# Designing a minibinder around a tryptophan and a strand edge

A tryptophan, with its broad aromatic ring, stands out at this site on a DUF2442 domain-containing protein from Pseudomonadota. It sits in a helix near a strand whose backbone is available for hydrogen bonding. The binder was an 87-residue miniprotein. All structures and changes in binding described here came from computation, not experiment.

Target sequence: MAIQATVTTVYGEERLLYIRLNNMETSNHGVTSQAKFRGFLSMEAYDNKNHFMWEQDIEFIADVSQPLWPQAYEALKAEADLTDAVDLMD

Starting binder: PTKQEKAFAILVNEFSQEKLTKEETLEKGIKYLAGDPELLSDLVRLLKGKLDIKLRYDEDEGIVTVTLKGKDITVPADADVDAVMNN

A model of the two together, with the target as the first chain:
Amino acid sequence: MAIQATVTTVYGEERLLYIRLNNMETSNHGVTSQAKFRGFLSMEAYDNKNHFMWEQDIEFIADVSQPLWPQAYEALKAEADLTDAVDLMD
Amino acid sequence: PTKQEKAFAILVNEFSQEKLTKEETLEKGIKYLAGDPELLSDLVRLLKGKLDIKLRYDEDEGIVTVTLKGKDITVPADADVDAVMNN
């Protein structure tokens, strides 16, 4: 699961990146969950283990009645204001 | 359905029936589901109020860590299902 969205890279350039969940921490007895996302030039760059160009940590409150991974991505879109985000279901 | 999806359904059913070997079955199931961390996270959420569980996923290390009753279970995210089920 991934999204494609425009972000400001660590080099200061606005680029359309391939963004994936890299880390997740969640529990069924706590309140908040935590996620880390990383952005790459492309899916190929990710597959080739190229270095990421963007990183974002987020916190969110998970709804147990819904799948967790999509909720993390929706929280990222809101936190980072990714208004042009497109879901990639690969 | 995937092997992980079948294992998930079995674990949910056995947990709802409170079978005697629940703890051993759950630990094996967690190791089996490690190859699908998204699905494993759904199991953790569905056990709310029955068993306190914490999940950590790390793509850089390629591992999943589940905390259960104060014990950490660390499994490679690409664990060989056959090797896990035979141990």

At the start, the binder's third helix lay against the target's Leu68 and Trp69, while its first strand and the flanking loops paired with the target's backbone between Asn22 and Asn28. Each variant was built on the incumbent, the best design so far, and compared with it.

## S41Y + Y57E + E59Q

S41Y + Y57E + E59Q was strongly disfavored by the calculation. The binder's Ser41 and Tyr57 had both touched the target's Trp69, and its Glu59 had hydrogen-bonded to the target's Tyr46. The variant could not be placed reliably, so its contacts are unknown. Crowding at 41 or the loss of a ring at 57 may have contributed.

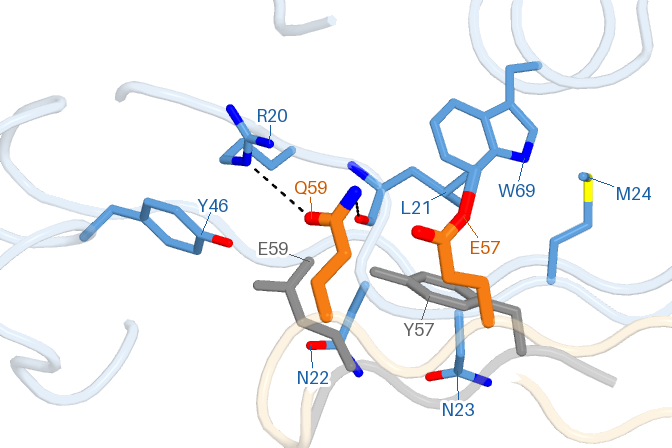
E59Q and Y57E near the target's Asn22, Tyr46 and Trp69, with old side chains gray, new ones orange and target residues blue. In every panel, a dashed line is a polar contact in that particular model; the description keeps to bonds found in a majority of the models.

## E38A + L46R + L51R

E38A + L46R + L51R was predicted to bind much worse. The binder's Ala38 lost the contact glutamate had made with the target's Trp69, as did Ser41 nearby. Binder position 46 stayed off the interface, and Arg51 kept its backbone bond to the target's Asn28. Replacing leucines with charges may have unsettled the binder's own fold.

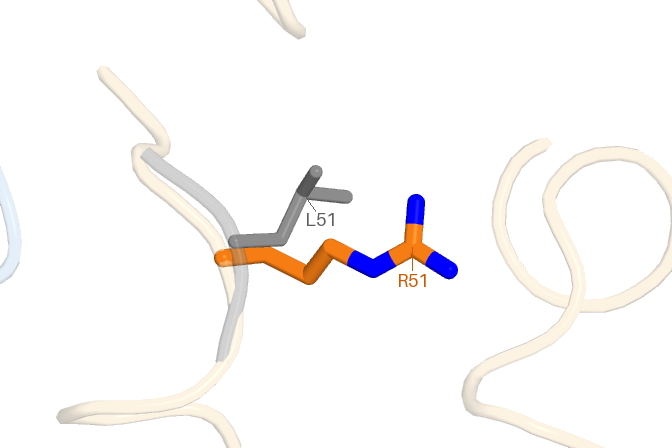
L51R, with no target residue close enough to draw.

## L47S + D52E + E59G

With L47S + D52E + E59G, predicted binding was reduced. The binder's Ser47 gained a hydrogen bond to the target's Asn28, and Glu52 still met the target's His29. Gly59 preserved the backbone pairing with the target's Asn22 but had no side chain to reach Tyr46, a plausible cost.

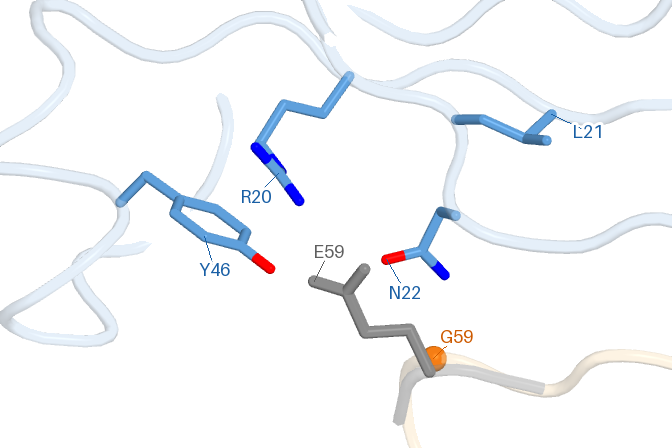
E59G beside the target's Arg20, Asn22 and Tyr46.

## D42A

D42A alone was expected to be a weaker binder. The binder's Asp42 had only grazed the target's Pro67 and Leu68, and alanine made no lasting contact. The binder's Glu38 and Ser41 also left the target's Trp69, suggesting that this peripheral residue helped position the helix.

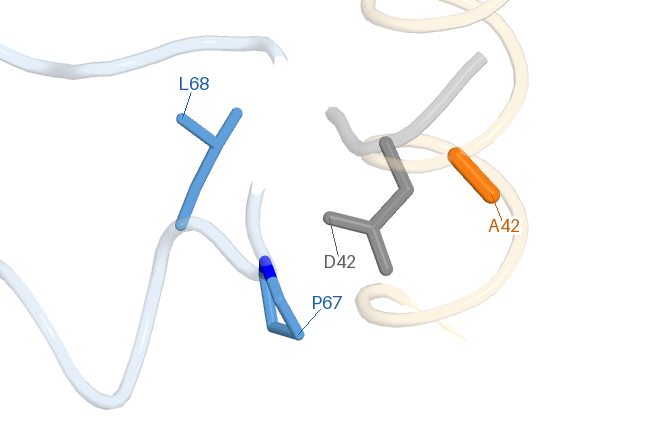
D42A near the target's Pro67 and Leu68.

## E38R

E38R left predicted binding essentially unchanged. In the binder's third helix, arginine rested against the target's Trp69 as glutamate had. Since reversing the charge mattered little, the contact probably relied on the carbon stretch both side chains share.

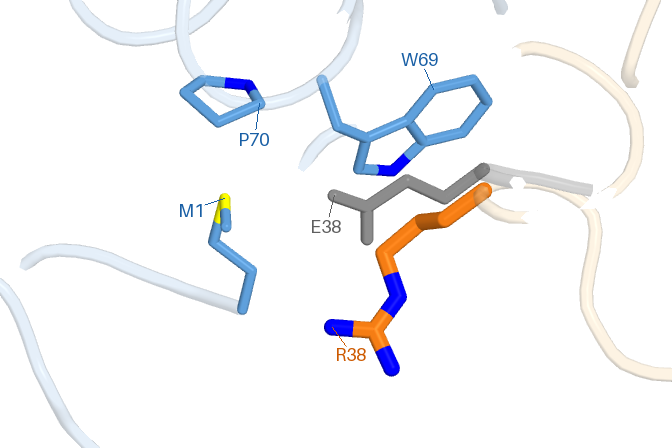
E38R with the target's Met1, Trp69 and Pro70.

## R45E + L55V + E59F

The calculation disfavored R45E + L55V + E59F. The binder's Glu45 still met the target's Val64, while the shorter Val55 kept its backbone bond to the target's Thr26 but no longer nestled against it. Phe59 traded the target's Tyr46 for Leu21 and Trp69. The pose shifted and the binder's third helix lost contacts, which the new ring evidently did not offset.

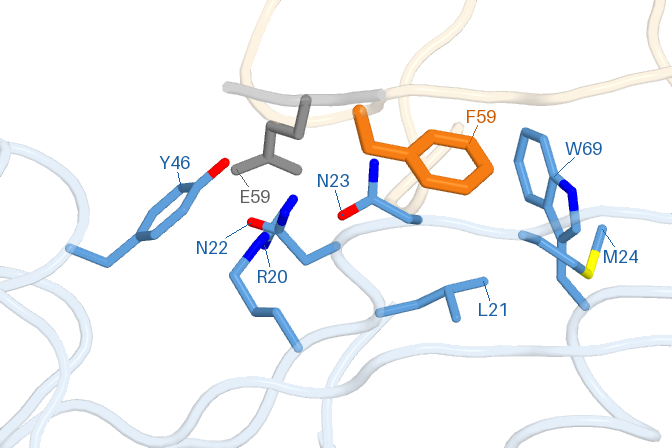
E59F among the target's Leu21, Asn22, Tyr46 and Trp69.

## E5D

E5D was predicted to bind about as well as the incumbent. This position in the binder's first helix had no lasting contact with the target before or after, and the charge was conserved.

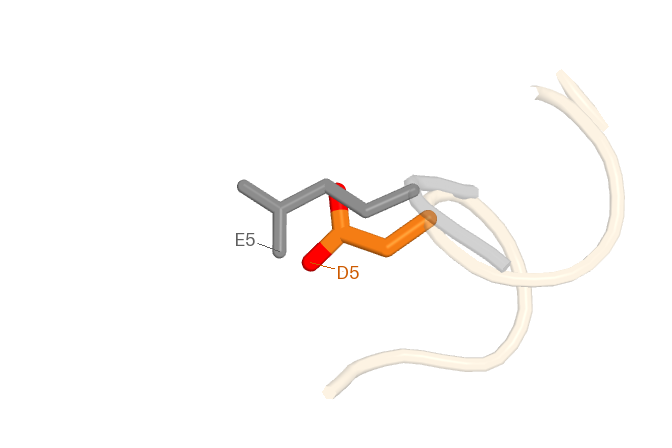
E5D, with no target residue within drawing range.

## K48E + L51Y + Y57R

For K48E + L51Y + Y57R, predicted binding hardly moved, although the pose did. Binder positions 48 and 51 let go of the target's Asn28. Arg57 kept the backbone bond to the target's Met24 and the contact with Trp69, but approached the like-charged Arg20. The binder's Phe15 arrived at the target's Ser65, Gln66 and Pro67, perhaps compensating.

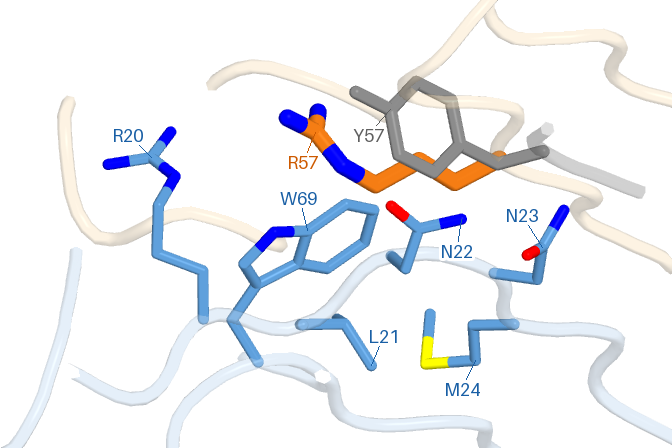
Y57R near the target's Arg20, Met24 and Trp69.

## I10L + P37K + V81I

I10L + P37K + V81I was neither favored nor disfavored by the calculation. Binder positions 10 and 81 stayed away from the target, and Lys37 touched the target's Trp69 as proline had. Along the binder's helix, Leu40 took up contact with that ring as Glu38 and Ser41 lost it.

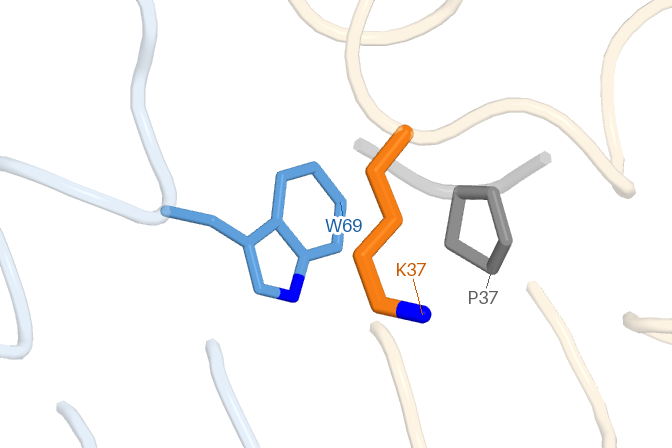
P37K beside the target's Trp69.

## P37I

Predicted binding was also about the same with P37I. Isoleucine inherited the binder proline's contact with the target's Trp69, so extra hydrophobic bulk here brought no apparent benefit.

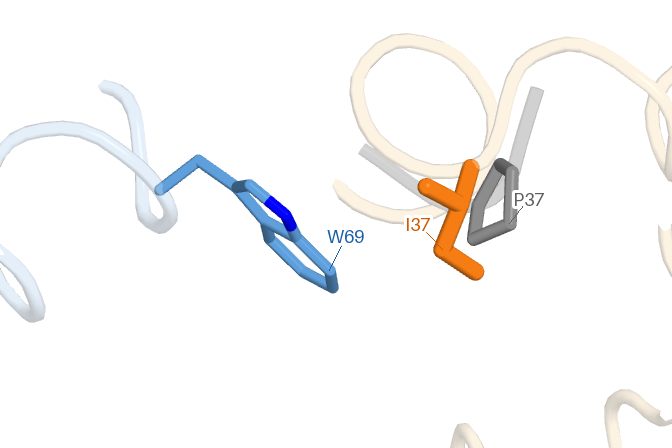
P37I next to the target's Trp69.

## V44I + D52N + L55M

V44I + D52N + L55M was predicted to bind better and became the incumbent. The binder's Ile44 kept its backbone bond to the target's Asn28, and Asn52 stayed against His29. Met55 remained paired with the target's Thr26 and now reached Trp69, while the binder's Ser41 and Tyr57 lost that ring. A long, flexible, nonpolar side chain suits an aromatic surface, though methionine's contribution was not isolated.

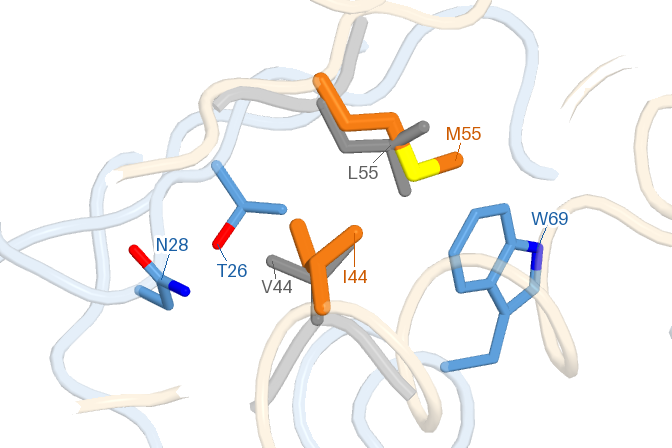
L55M and V44I with the target's Thr26, Asn28 and Trp69.

## R56I

R56I made no real difference to predicted binding. On the binder's strand, isoleucine lay against the target's Glu25 as arginine had, so a positive charge seemed unnecessary here. The binder's Asp58 lost its hydrogen bond to the target's Asn23.

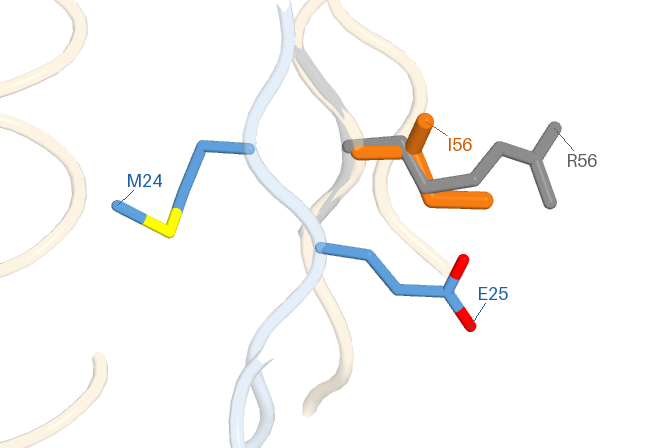
R56I by the target's Met24 and Glu25.

## D58I

D58I was expected to be about as strong a binder as the incumbent. The binder's strand exchanged a hydrogen bond to the target's Asn23 for simple contact with it, suggesting that the bond was dispensable.

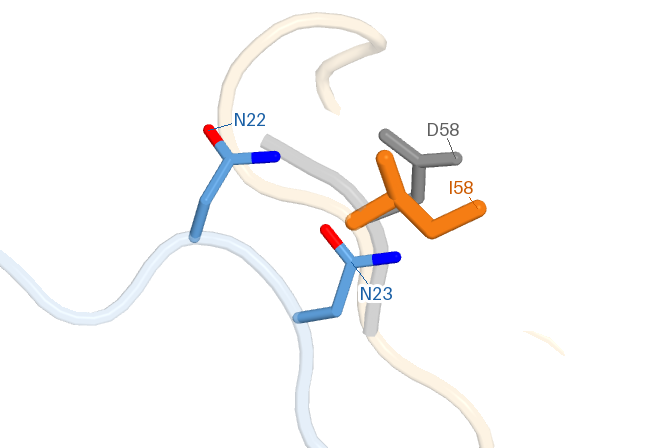
D58I near the target's Asn22 and Asn23.

## E38V + K48H + I53Y

With E38V + K48H + I53Y, predicted binding was sharply reduced. The binder's Val38 still touched the target's Trp69, but His48 lost the contact lysine had made with the target's Asn28. Tyr53 leaned on the target's Ser27 and Asn28 while giving up the backbone-to-backbone bond to the latter. The bulky ring may have distorted this end of the pairing.

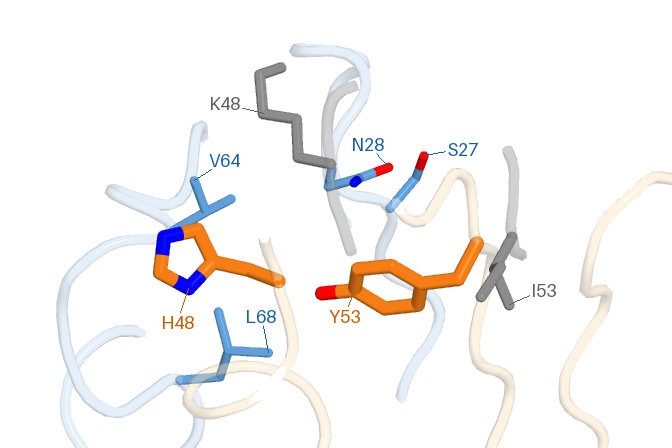
I53Y and K48H with the target's Ser27, Asn28, Val64 and Leu68.

## E38D + K54I + Y57F

E38D + K54I + Y57F was expected to be a far weaker binder. The binder's Asp38 stayed on the target's Trp69, and Phe57 gained contact with that ring and Asn22. However, Ile54 could not form lysine's salt bridge to the target's Glu25, and the binder's Arg45 lost hydrogen bonds to the target's backbone at Asp63 and Val64. These polar losses may have outweighed the added contact.

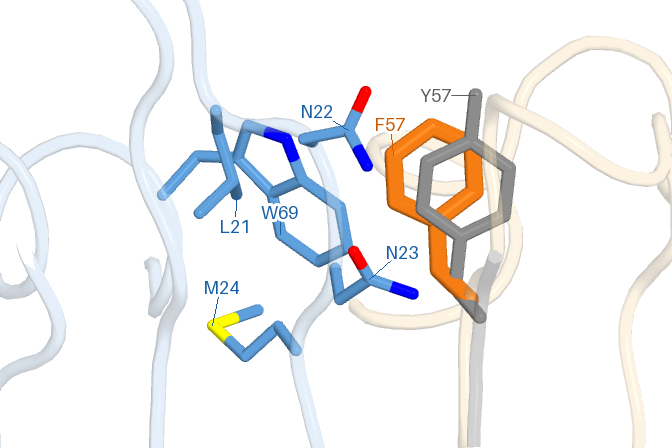
Y57F among the target's Asn22, Met24 and Trp69.

## P37V + N52D + D58Q

The calculation favored P37V + N52D + D58Q, and all three mutations were carried forward. The binder's Val37 and restored Asp52 kept their partners, the target's Trp69 and His29, while Gln58 gave up the hydrogen bond to Asn23. The gain may have come indirectly, as the binder's Asp42 bonded to the backbone of the target's Leu68 and Arg45 settled against Thr26 and Leu68. Yet similar Leu68 contacts had appeared with D58I without a predicted benefit.

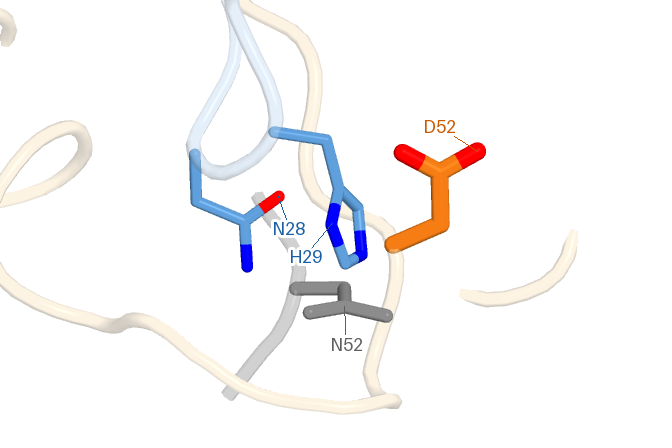
N52D beside the target's Asn28 and His29.

## E38Y + S41G + E59D

E38Y + S41G + E59D was predicted to bind far worse. The binder's Tyr38 still met the target's Trp69, and Gly41 only brushed Leu68. Asp59 kept glutamate's salt bridge to the target's Arg20 and hydrogen bond to Tyr46, but fitted less closely against that tyrosine. The binder's Asp42 also lost its bond to the target's Leu68, possibly because glycine loosened the helix.

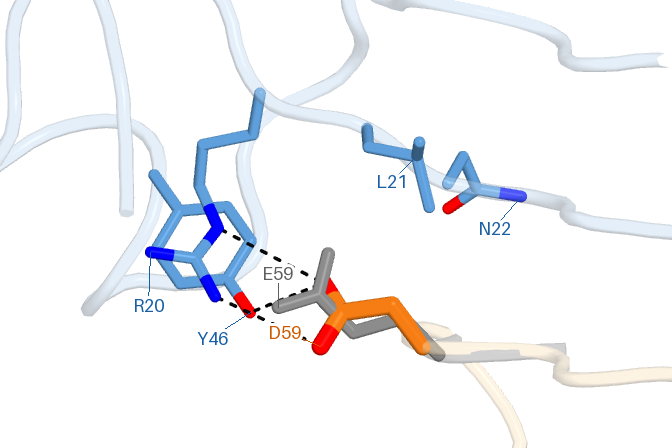
E59D with the target's Arg20, Asn22 and Tyr46.

## A34G

A34G greatly improved predicted binding and became the incumbent. Neither residue at this position in the binder's second helix made lasting contact with the target, but the pose shifted. The binder's Val37 and Glu38 left the target's Trp69, and Phe15 settled against Ser65, Gln66 and Pro67. Glycine may have let the helices rearrange, although the contacts do not reveal how. Phe15 alone seems insufficient, since it made the same move in K48E + L51Y + Y57R.

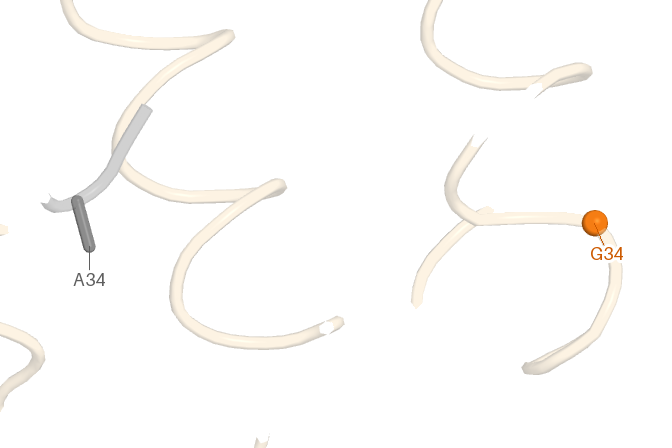
A34G, with the old binder laid onto the new pose and no target residue close enough to draw.

## The final design

The best design overall carried A34G + P37V + V44I + L55M + D58Q. It had a confidently modelled interface and was predicted to bind far better than the starting design.

Final binder: PTKQEKAFAILVNEFSQEKLTKEETLEKGIKYLGGDVELLSDLIRLLKGKLDIKMRYQEDEGIVTVTLKGKDITVPADADVDAVMNN

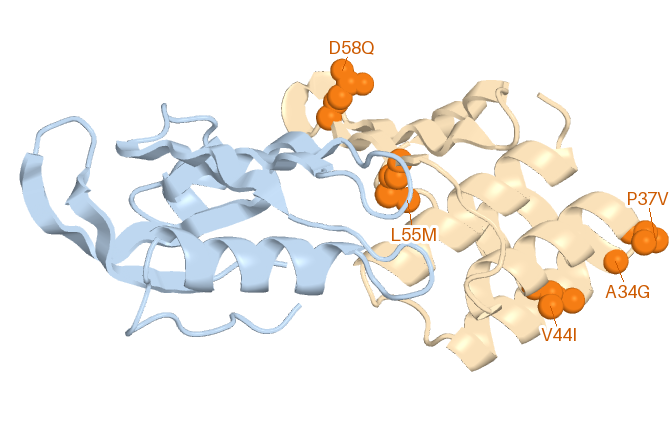
The whole final complex, with the target pale blue, the binder pale orange and side chains that differ from the start as orange spheres.

## What this target wants

The predictions favor a binder that pairs with the target's strand while covering Leu68 and Trp69. Binder positions 55, 57 and 59 supplied backbone bonds to the target's Thr26, Met24 and Asn22. The favored side chains were a long nonpolar methionine at 55, a tyrosine at 57 (though arginine was tolerated in one combination) and a glutamate at 59 reaching the target's Tyr46. The binder's Asp60 added a salt bridge to the target's Arg38.

In the best pose, which followed glycine at 34, the binder's first helix held the other side. Aromatic Phe15 covered the target's Ser65 to Pro67, and the small Ser16 bonded to the backbone of Leu68 and Trp69. The binder's nonpolar Leu46 and Ile53 met the target's Val64.

Binder positions 37, 38, 56 and 58 tolerated single substitutions in the earlier pose, whereas trimming Asp42 was disfavored. The predictions also argue against replacing the binder's Glu59, Lys54 or Ser41, or putting a bulky ring at 53, although those changes were only seen alongside other mutations.